# Substitutions in a minibinder against UPF0102 protein BRCON_2851

The target was the bacterial UPF0102 protein BRCON_2851.

Target sequence: MDGCPDRKEFRSSRETGNFGETAAARFLYDRGYRILQRNYHCPAGEVDIIAEDHGTICFVEVKTRSQDFLRAPEDAVDAEKQRRMRATARHYLSRYRDVGSVRFDIVSVVLASTDTIELIELRTDVFPWEP

Starting binder sequence: MLRRRRRFPFGAPDPEFLAQLSDDERVAYMRQVGLDEDSDWVLVADVTEDADGNERARLRKVPR

Structure prediction before any mutation:
């Protein structure tokens, strides 16, 4: 890779950032989701976690926040982001003949001032699937 | 009784889940949830569900 260690201090908890996504995956796993793929990339965009929940394919965005963003107004997924996430889902699903239900979920992970996770919130079905 | 919050050990070992992690990710994760050998605590989640079906898990360390 490019090897830019000068940003290591500002993101001194890069493992904590990765831990946020890992904790989200663990939380979903405990909920009965089956993790199909993480960090999916395609020309249309990327999705943090792709999982199955009782036959529904869920495209999950993980948002990591610091400190007091816990009570911030709900961040609606704007139309541009919705369009990108739908396009990414279409790329992933193109390899399947019979696609059942599709859903878009958000997991918010709130970190304390250190590398400790304070809160995880799951919001399901945050905007509709449009094939 | 089904509407009250529930607890589960967020850091309970699960070999199938841990096997999905890279070595570096696994080491960092285990340390942060209290699964490493030096921790005398474990990370526990208190989970509640709201009226819209969204879930919220508040995490805290509890003594082993």
């Amino acid at each position: 890779m490019d090897g830019c260690p000068d940003r290591k201090e500002f993101r001194s908890s890069r493992e904590t950032g990765n831990f946020g996504e890992t904790a989200a995956a663990r939380f979903l796993y405990d909920r009965g989701y089956r993790i199909l793929q993480r960090n999916y990339h395609c020309p249309a965009g990327e999705v943090d976690i792709i999982a199955e929940d009782h036959g529904t394919i869920c495209f999950v965005e993980v948002k990591t926040r610091s400190q007091d963003f816990l009570r911030a107004p709900e961040d609606a997924v704007d139309a541009e982001k919705q369009r990108r996430m739908r396009a990414t889902a279409r790329h992933y699903l193109s390899r399947y003949r019979d696609v059942g239900s599709v859903r878009f979920d958000i997991v918010s992970v709130v970190l304390a001032s250190t590398d400790t996770i304070e809160l995880i919130e799951l919001r399901t079905d945050v905007f509709p699937w449009e094939p | 009784m089904l509407r009250r919050r529930r607890r589960f050990p967020f850091g309970a070992p699960d070999p199938e889940f841990l096997a999905q992690l890279s070595d570096d990710e696994r080491v960092a994760y285990m340390r942060q949830v209290g699964l490493d050998e030096d921790s005398d605590w474990v990370l526990v989640a208190d989970v509640t569900e709201d009226a819209d079906g969204n879930e919220r898990a508040r995490l805290r360390k509890v003594p082993r």

All structures and changes in binding described here were computed, and none was measured.

## Q32→A, V33→L and E55→D

In the binder's second helix, Q32 rested against target F19 and V33 only grazed it. Binder E55, in the third strand, formed a salt bridge with target R31 and a backbone hydrogen bond with target L122. The mutant was predicted to bind worse, so the starting design remained the parent sequence.

A32 and L33 both packed against target F19, and D55 kept the glutamate's contacts. However, binder D50 now lay near the like charge of target E121, and contacts with target T22 and Y29 were lost elsewhere. These shifts may have been responsible, but no single substitution could be blamed.

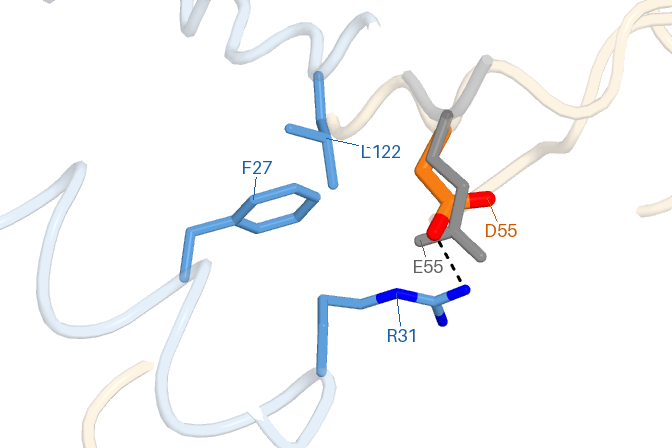
E55→D beside target F27, R31 and L122, with the old side chain in gray, the new one in orange and target residues in blue. In every panel, a dashed line is a polar contact in that particular model; the text goes by what most predictions agree on, which may be fewer bonds.

## F8→Y

Binder F8, in the first strand, lay against target D30. Tyrosine here was predicted to bind better, and the substitution entered the parent sequence. Y8 touched the same aspartate without forming a new hydrogen bond. A more polar ring may have suited this charged neighbor, although the contacts did not explain the gain.

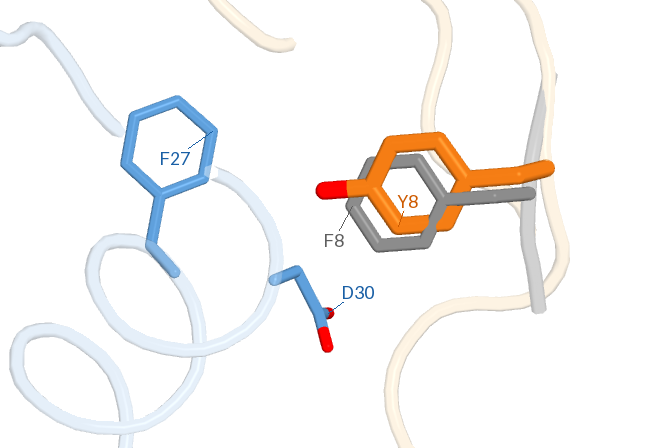
F8→Y beside target F27 and D30.

## F17→Q

F17, in the binder's first helix, sat on target A25, R26 and Y29. The mutant was predicted to bind far worse and was discarded. It could not be placed reliably on the target, which suggested that the ring was a hydrophobic anchor that a flexible, polar glutamine could not replace.

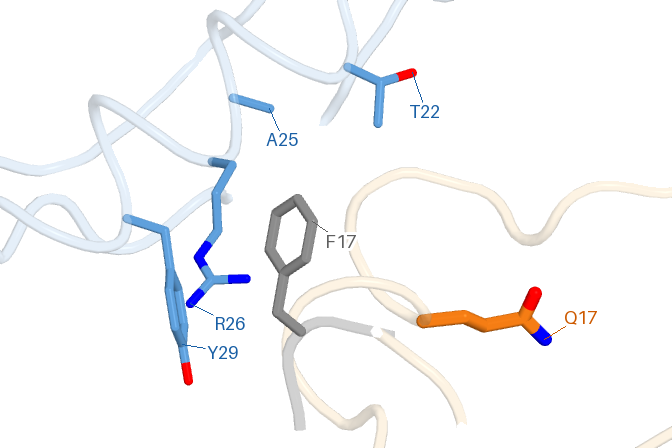
F17→Q, overlaid on the parent's pose, with target T22, A25, R26 and Y29.

## Q20→M, A28→R and E55→A

Binder Q20, in the first helix, only brushed target Y29 and I35, while A28, in the second, had no stable contact. Binder E55 still paired with target R31 and the backbone of L122. This mutant was predicted to bind better, and all three substitutions were carried forward.

M20 packed against target Y29 and I35, and R28 donated a hydrogen bond to the backbone of target T16. A55 kept the backbone pairing and touched target F27, while binder E49 took over the salt bridge to R31. Binder Q32 also gained contacts with target D115 and I117. Added nonpolar packing with the charge pairing preserved was a plausible explanation, though the individual contributions were not separated.

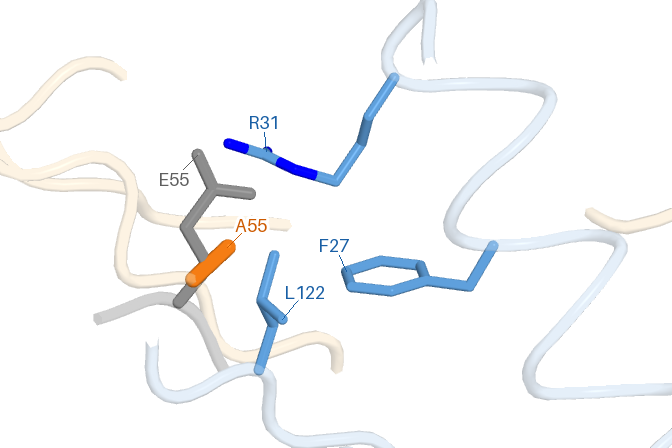
E55→A beside target F27, R31 and L122.

## Y29→F, D52→N and L59→F

The binder's own Y29, in the second helix, lay on target T22 and R26 and hydrogen-bonded to the latter. Binder D52, in a loop, bonded through its backbone to target T124. L59, in the binder's third strand, touched target I117, E118 and I120 and paired with the E118 backbone. Together, the substitutions gave a mutant predicted to bind worse, and none was kept.

F29 lost the hydrogen bond, N52 kept its backbone contact, and F59 additionally reached target L119. These modest differences did not identify a cause.

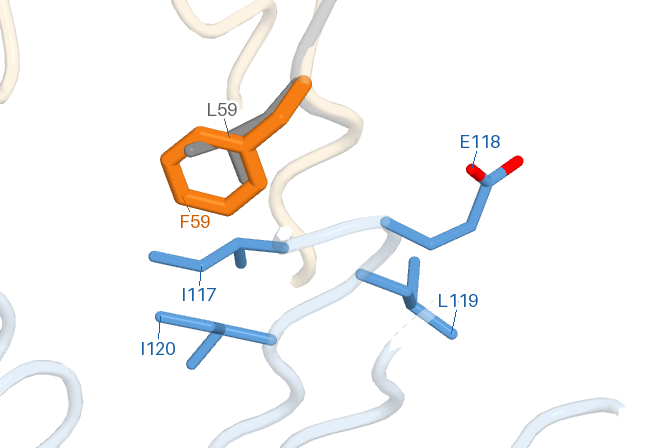
L59→F beside target I117, E118, L119 and I120.

## Y29→F, Q32→A and L59→F

The same two phenylalanines were combined with a change at binder Q32, which touched target F19 and I117 and hydrogen-bonded to the backbone of D115. Predicted binding was about the same, and the parent sequence was retained.

A32 touched target F19 and D115, F59 lost its backbone pairing with target E118, and binder R28 gained a salt bridge to D115. Gains and losses may have cancelled. The comparison cast suspicion on D52→N in the preceding mutant, although Q32→A could instead have offset a cost here.

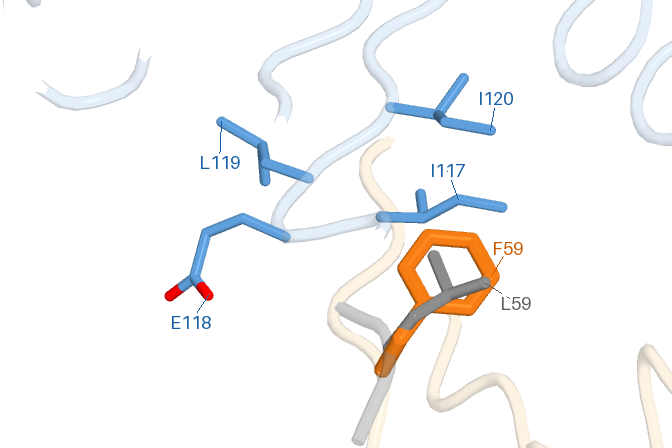
L59→F in this combination, with target I117, E118, L119 and I120.

## D14→N

D14, in the loop before the binder's first helix, rested on target Y29 and hydrogen-bonded to it. The asparagine mutant was predicted to bind worse and was dropped. N14 made only glancing contact with target R26, Y29 and D30, and the hydrogen bond was gone. A carboxylate accepts a bond from a tyrosine hydroxyl more strongly than a neutral amide does, which probably accounted for the difference.

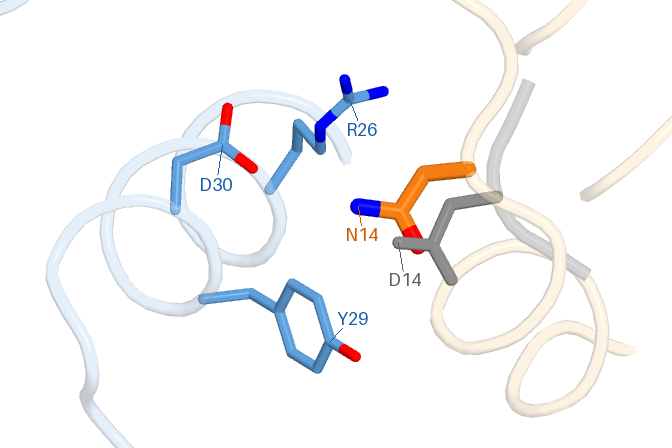
D14→N beside target R26, Y29 and D30.

## Y29→F

Made alone, this substitution removed the hydroxyl from binder Y29, which had hydrogen-bonded to target R26. The mutant was predicted to bind about as well as the parent sequence, which stayed in place. F29 still covered target T22 and R26, and the backbone of binder F10 picked up a hydrogen bond to R26. The hydroxyl therefore appeared dispensable when the ring remained.

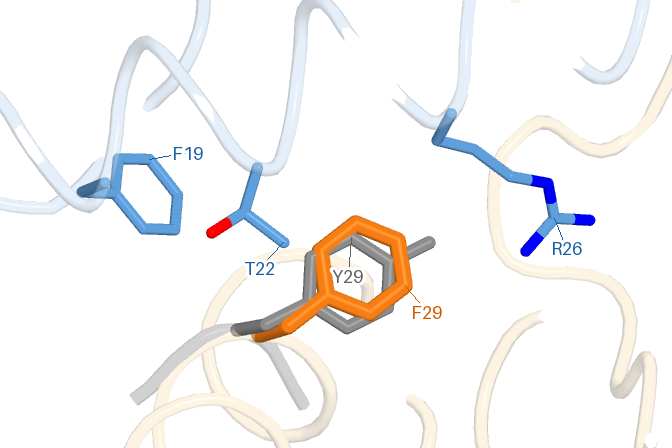
Binder Y29→F beside target F19, T22 and R26.

## A12→D

Binder A12, a loop residue, formed a hydrogen bond from its backbone to target R26. With aspartate there, the design was predicted to bind worse, so alanine was kept. D12 preserved the backbone bond but made no salt bridge with the arginine, and binder Q32 lost its bond to target D115. An unpaired charge at the interface may have been costly, but the contacts gave no clear answer.

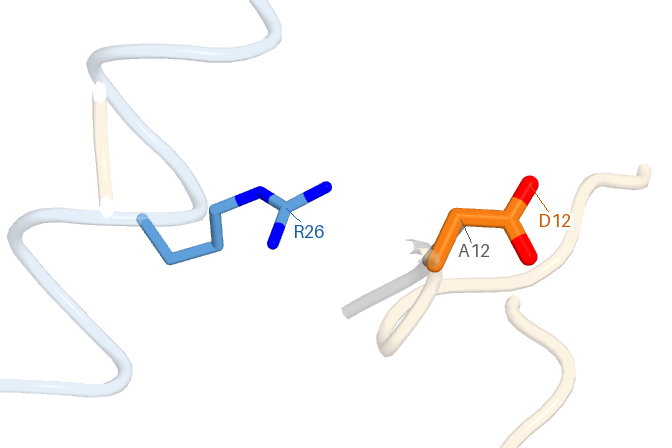
A12→D beside target R26.

## S22→D

S22, in the loop between the binder's helices, had no persistent contact with the target. Predicted binding was essentially unchanged, and the substitution was not adopted. D22 found no steady partner either, so this position probably contributed little to the interface.

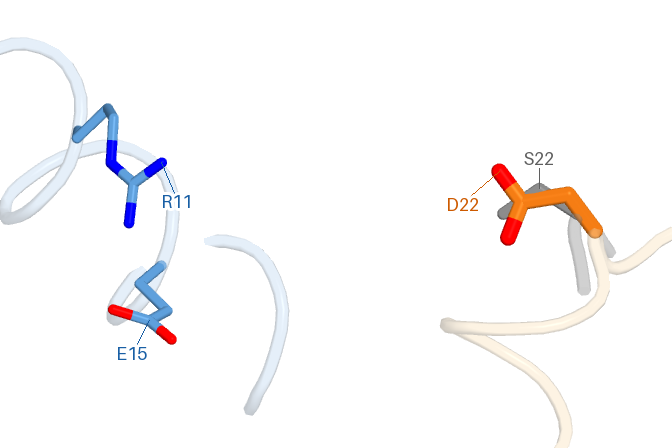
S22→D with target R11 and E15.

## Y8→F, R28→A and A55→E

These substitutions restored three starting residues while leaving binder M20 in place. In the parent sequence, Y8 now only skimmed target D30, R28 bonded to the backbone of target T16, and A55 touched target F27. The reverted design was predicted to bind worse and was set aside.

A28 had no stable contact, and E55 regained its salt bridge to target R31 in place of the packing against F27. Binder E25 also lost its hold on target T22. The three parent residues thus seemed useful as a group, and M20 alone was unlikely to explain the earlier gains.

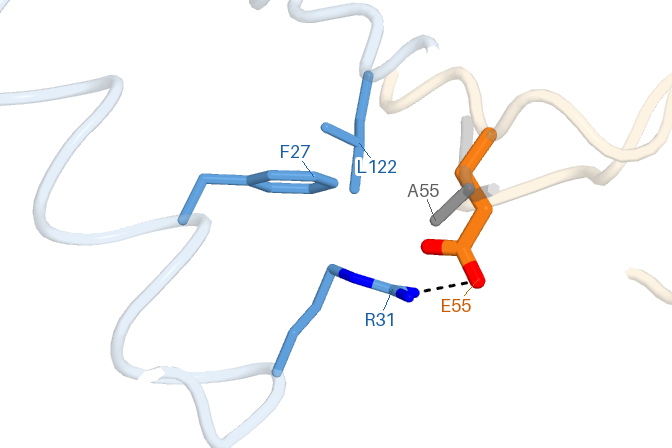
A55→E beside target F27, R31 and L122.

## F17→R, Y29→V and R56→Y

Binder F17 and Y29 together covered T22, A25, R26 and Y29 of the target helix. R56, in the binder's third strand, lay against target L119 and formed a salt bridge with E121. The mutant was predicted to bind far worse and was rejected.

No dependable bound arrangement emerged. As with F17→Q, loss of the anchoring ring was a likely factor, and arginine could also have been repelled by target R26. The other two substitutions may have added to the damage.

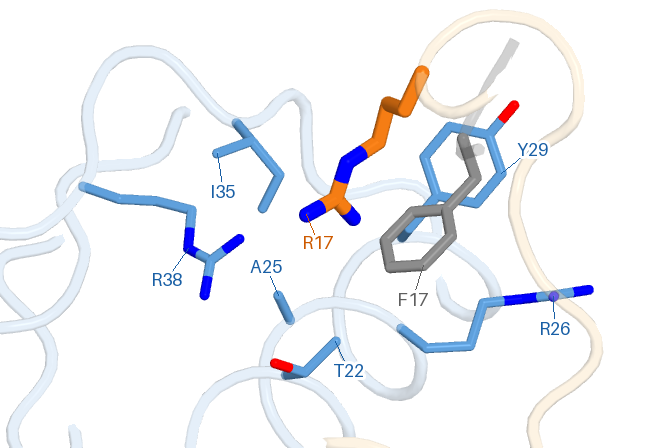
F17→R, overlaid on the parent's pose, with target T22, A25, R26, Y29, I35 and R38.

## Q32→L

Binder Q32 contacted target F19 and I117 and hydrogen-bonded to the backbone of D115. Leucine made no appreciable difference to predicted binding, and glutamine stayed. L32 packed against target D115 and I117 without the hydrogen bond, suggesting that nonpolar contact could stand in for it.

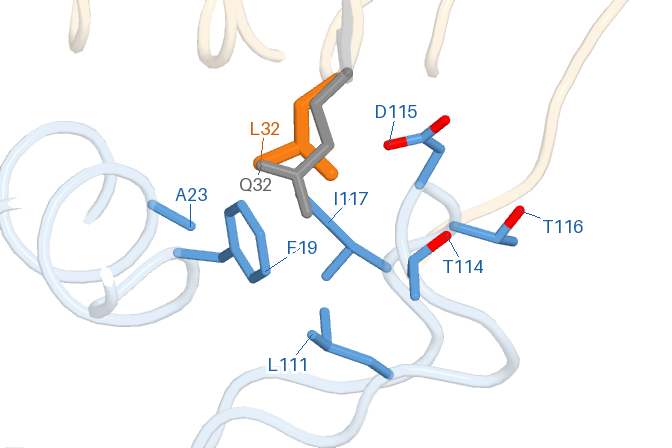
Q32→L among target F19, A23, L111, T114, D115, T116 and I117.

## Y29→L, A55→F and R56→N

Before these changes, binder Y29 lay on target T22 and R26, A55 touched target F27, and R56 engaged target L119 and E121. The resulting design was predicted to bind far worse, leaving the parent sequence unchanged.

L29 no longer reached target R26, and N56 lost both the L119 packing and the E121 salt bridge. F55 touched target F27, R31 and L122, but binder E49 and D52 lost their bonds to target R31 and T124, respectively. The bulky ring may have displaced its neighbors while the shorter side chains gave up useful contacts, though these effects could not be disentangled.

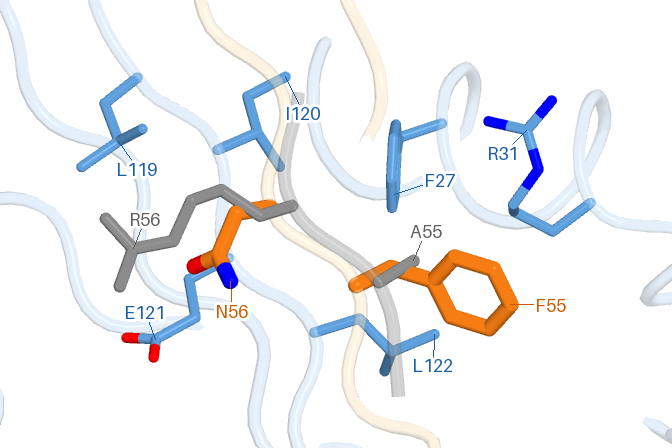
A55→F and R56→N beside target F27, R31, L119, I120, E121 and L122.

## S22→F, Y29→E and E49→Y

Binder S22 had no steady partner, Y29 covered target T22 and R26, and E49, in the second strand, formed the salt bridge to target R31. This combination was predicted to bind far worse and was not carried forward.

Its position on the target was too uncertain for contacts to be assigned. Replacing a packed ring with a charge and removing a salt bridge were both plausible causes, and an effect of F22 could not be excluded.

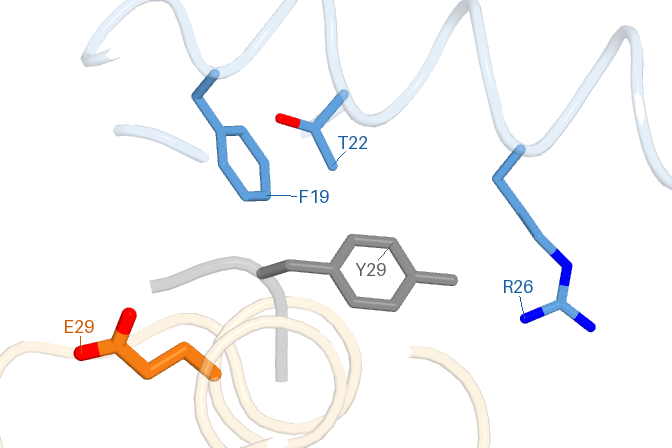
Binder Y29→E, overlaid on the parent's pose, with target F19, T22 and R26.

## F10→M, E25→N and Q32→N

F10, in a binder loop, nestled among target A23, R26, F27 and I120. In the binder's second helix, E25 hydrogen-bonded to target T22 and formed a salt bridge with R38, while Q32 contacted target F19, D115 and I117. The mutant was predicted to bind far worse and was discarded.

M10 retained only target R26 and I120, N25 lost both polar interactions, and N32 lost the bond to D115. Binder M20 also slipped off target I35. Because position 32 had tolerated leucine, the losses at positions 10 and 25 were the likelier causes, although neither was tested alone.

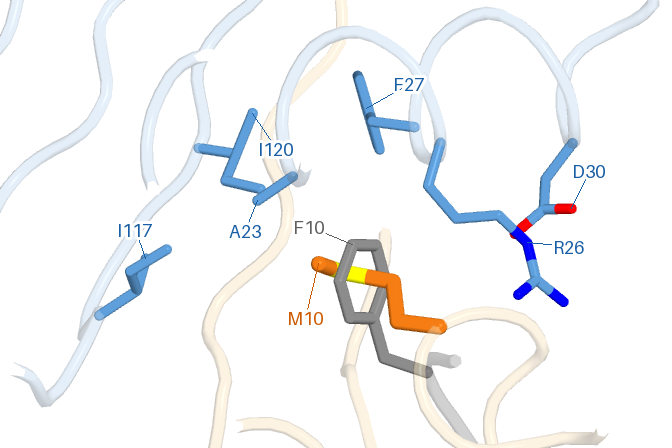
F10→M among target A23, R26, F27, D30, I117 and I120.

## The design with F8→Y, Q20→M, A28→R and E55→A

The best design carried these four substitutions. It was predicted to bind far better than the starting design, and its interface was modelled with confidence.

Final binder sequence: MLRRRRRYPFGAPDPEFLAMLSDDERVRYMRQVGLDEDSDWVLVADVTEDADGNARARLRKVPR

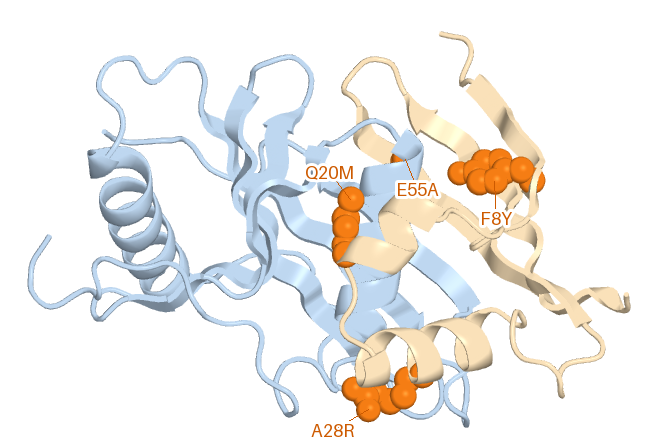
The whole final complex, with the target in pale blue, the binder in pale orange and the side chains that differ from the start as orange spheres.

The predictions favored a binder that covered the target helix from T22 to Y29 with aromatic and other nonpolar side chains. The evidence was clearest for phenylalanine at binder position 17. Support for phenylalanine at 10, methionine at 20 and an aromatic ring at 29 came from combined substitutions, with tyrosine and phenylalanine about equal at 29. Around this patch, the models favored binder aspartate at 14 facing target Y29 and, less certainly, glutamate at 25 facing target T22 and R38. Tyrosine was preferred to phenylalanine at binder position 8, and arginine at 28 belonged to a favorable group.

The favored design also paired its third strand with the target backbone, through binder positions 55, 57 and 59 against target L122, I120 and E118. Small alanines at 55 and 57 lay against target F27, while binder E49 and R56 matched the charges of target R31 and E121. Binder positions 22 and 32 accepted aspartate and leucine, respectively, without predicted gain. The predictions argued against a polar residue at binder position 17, an amide at 14 and an acid at 12. More tentatively, they disfavored a nonaromatic residue at 10 or 29, a bulky one at 55, and removal of the charges at 25, 49 and 56.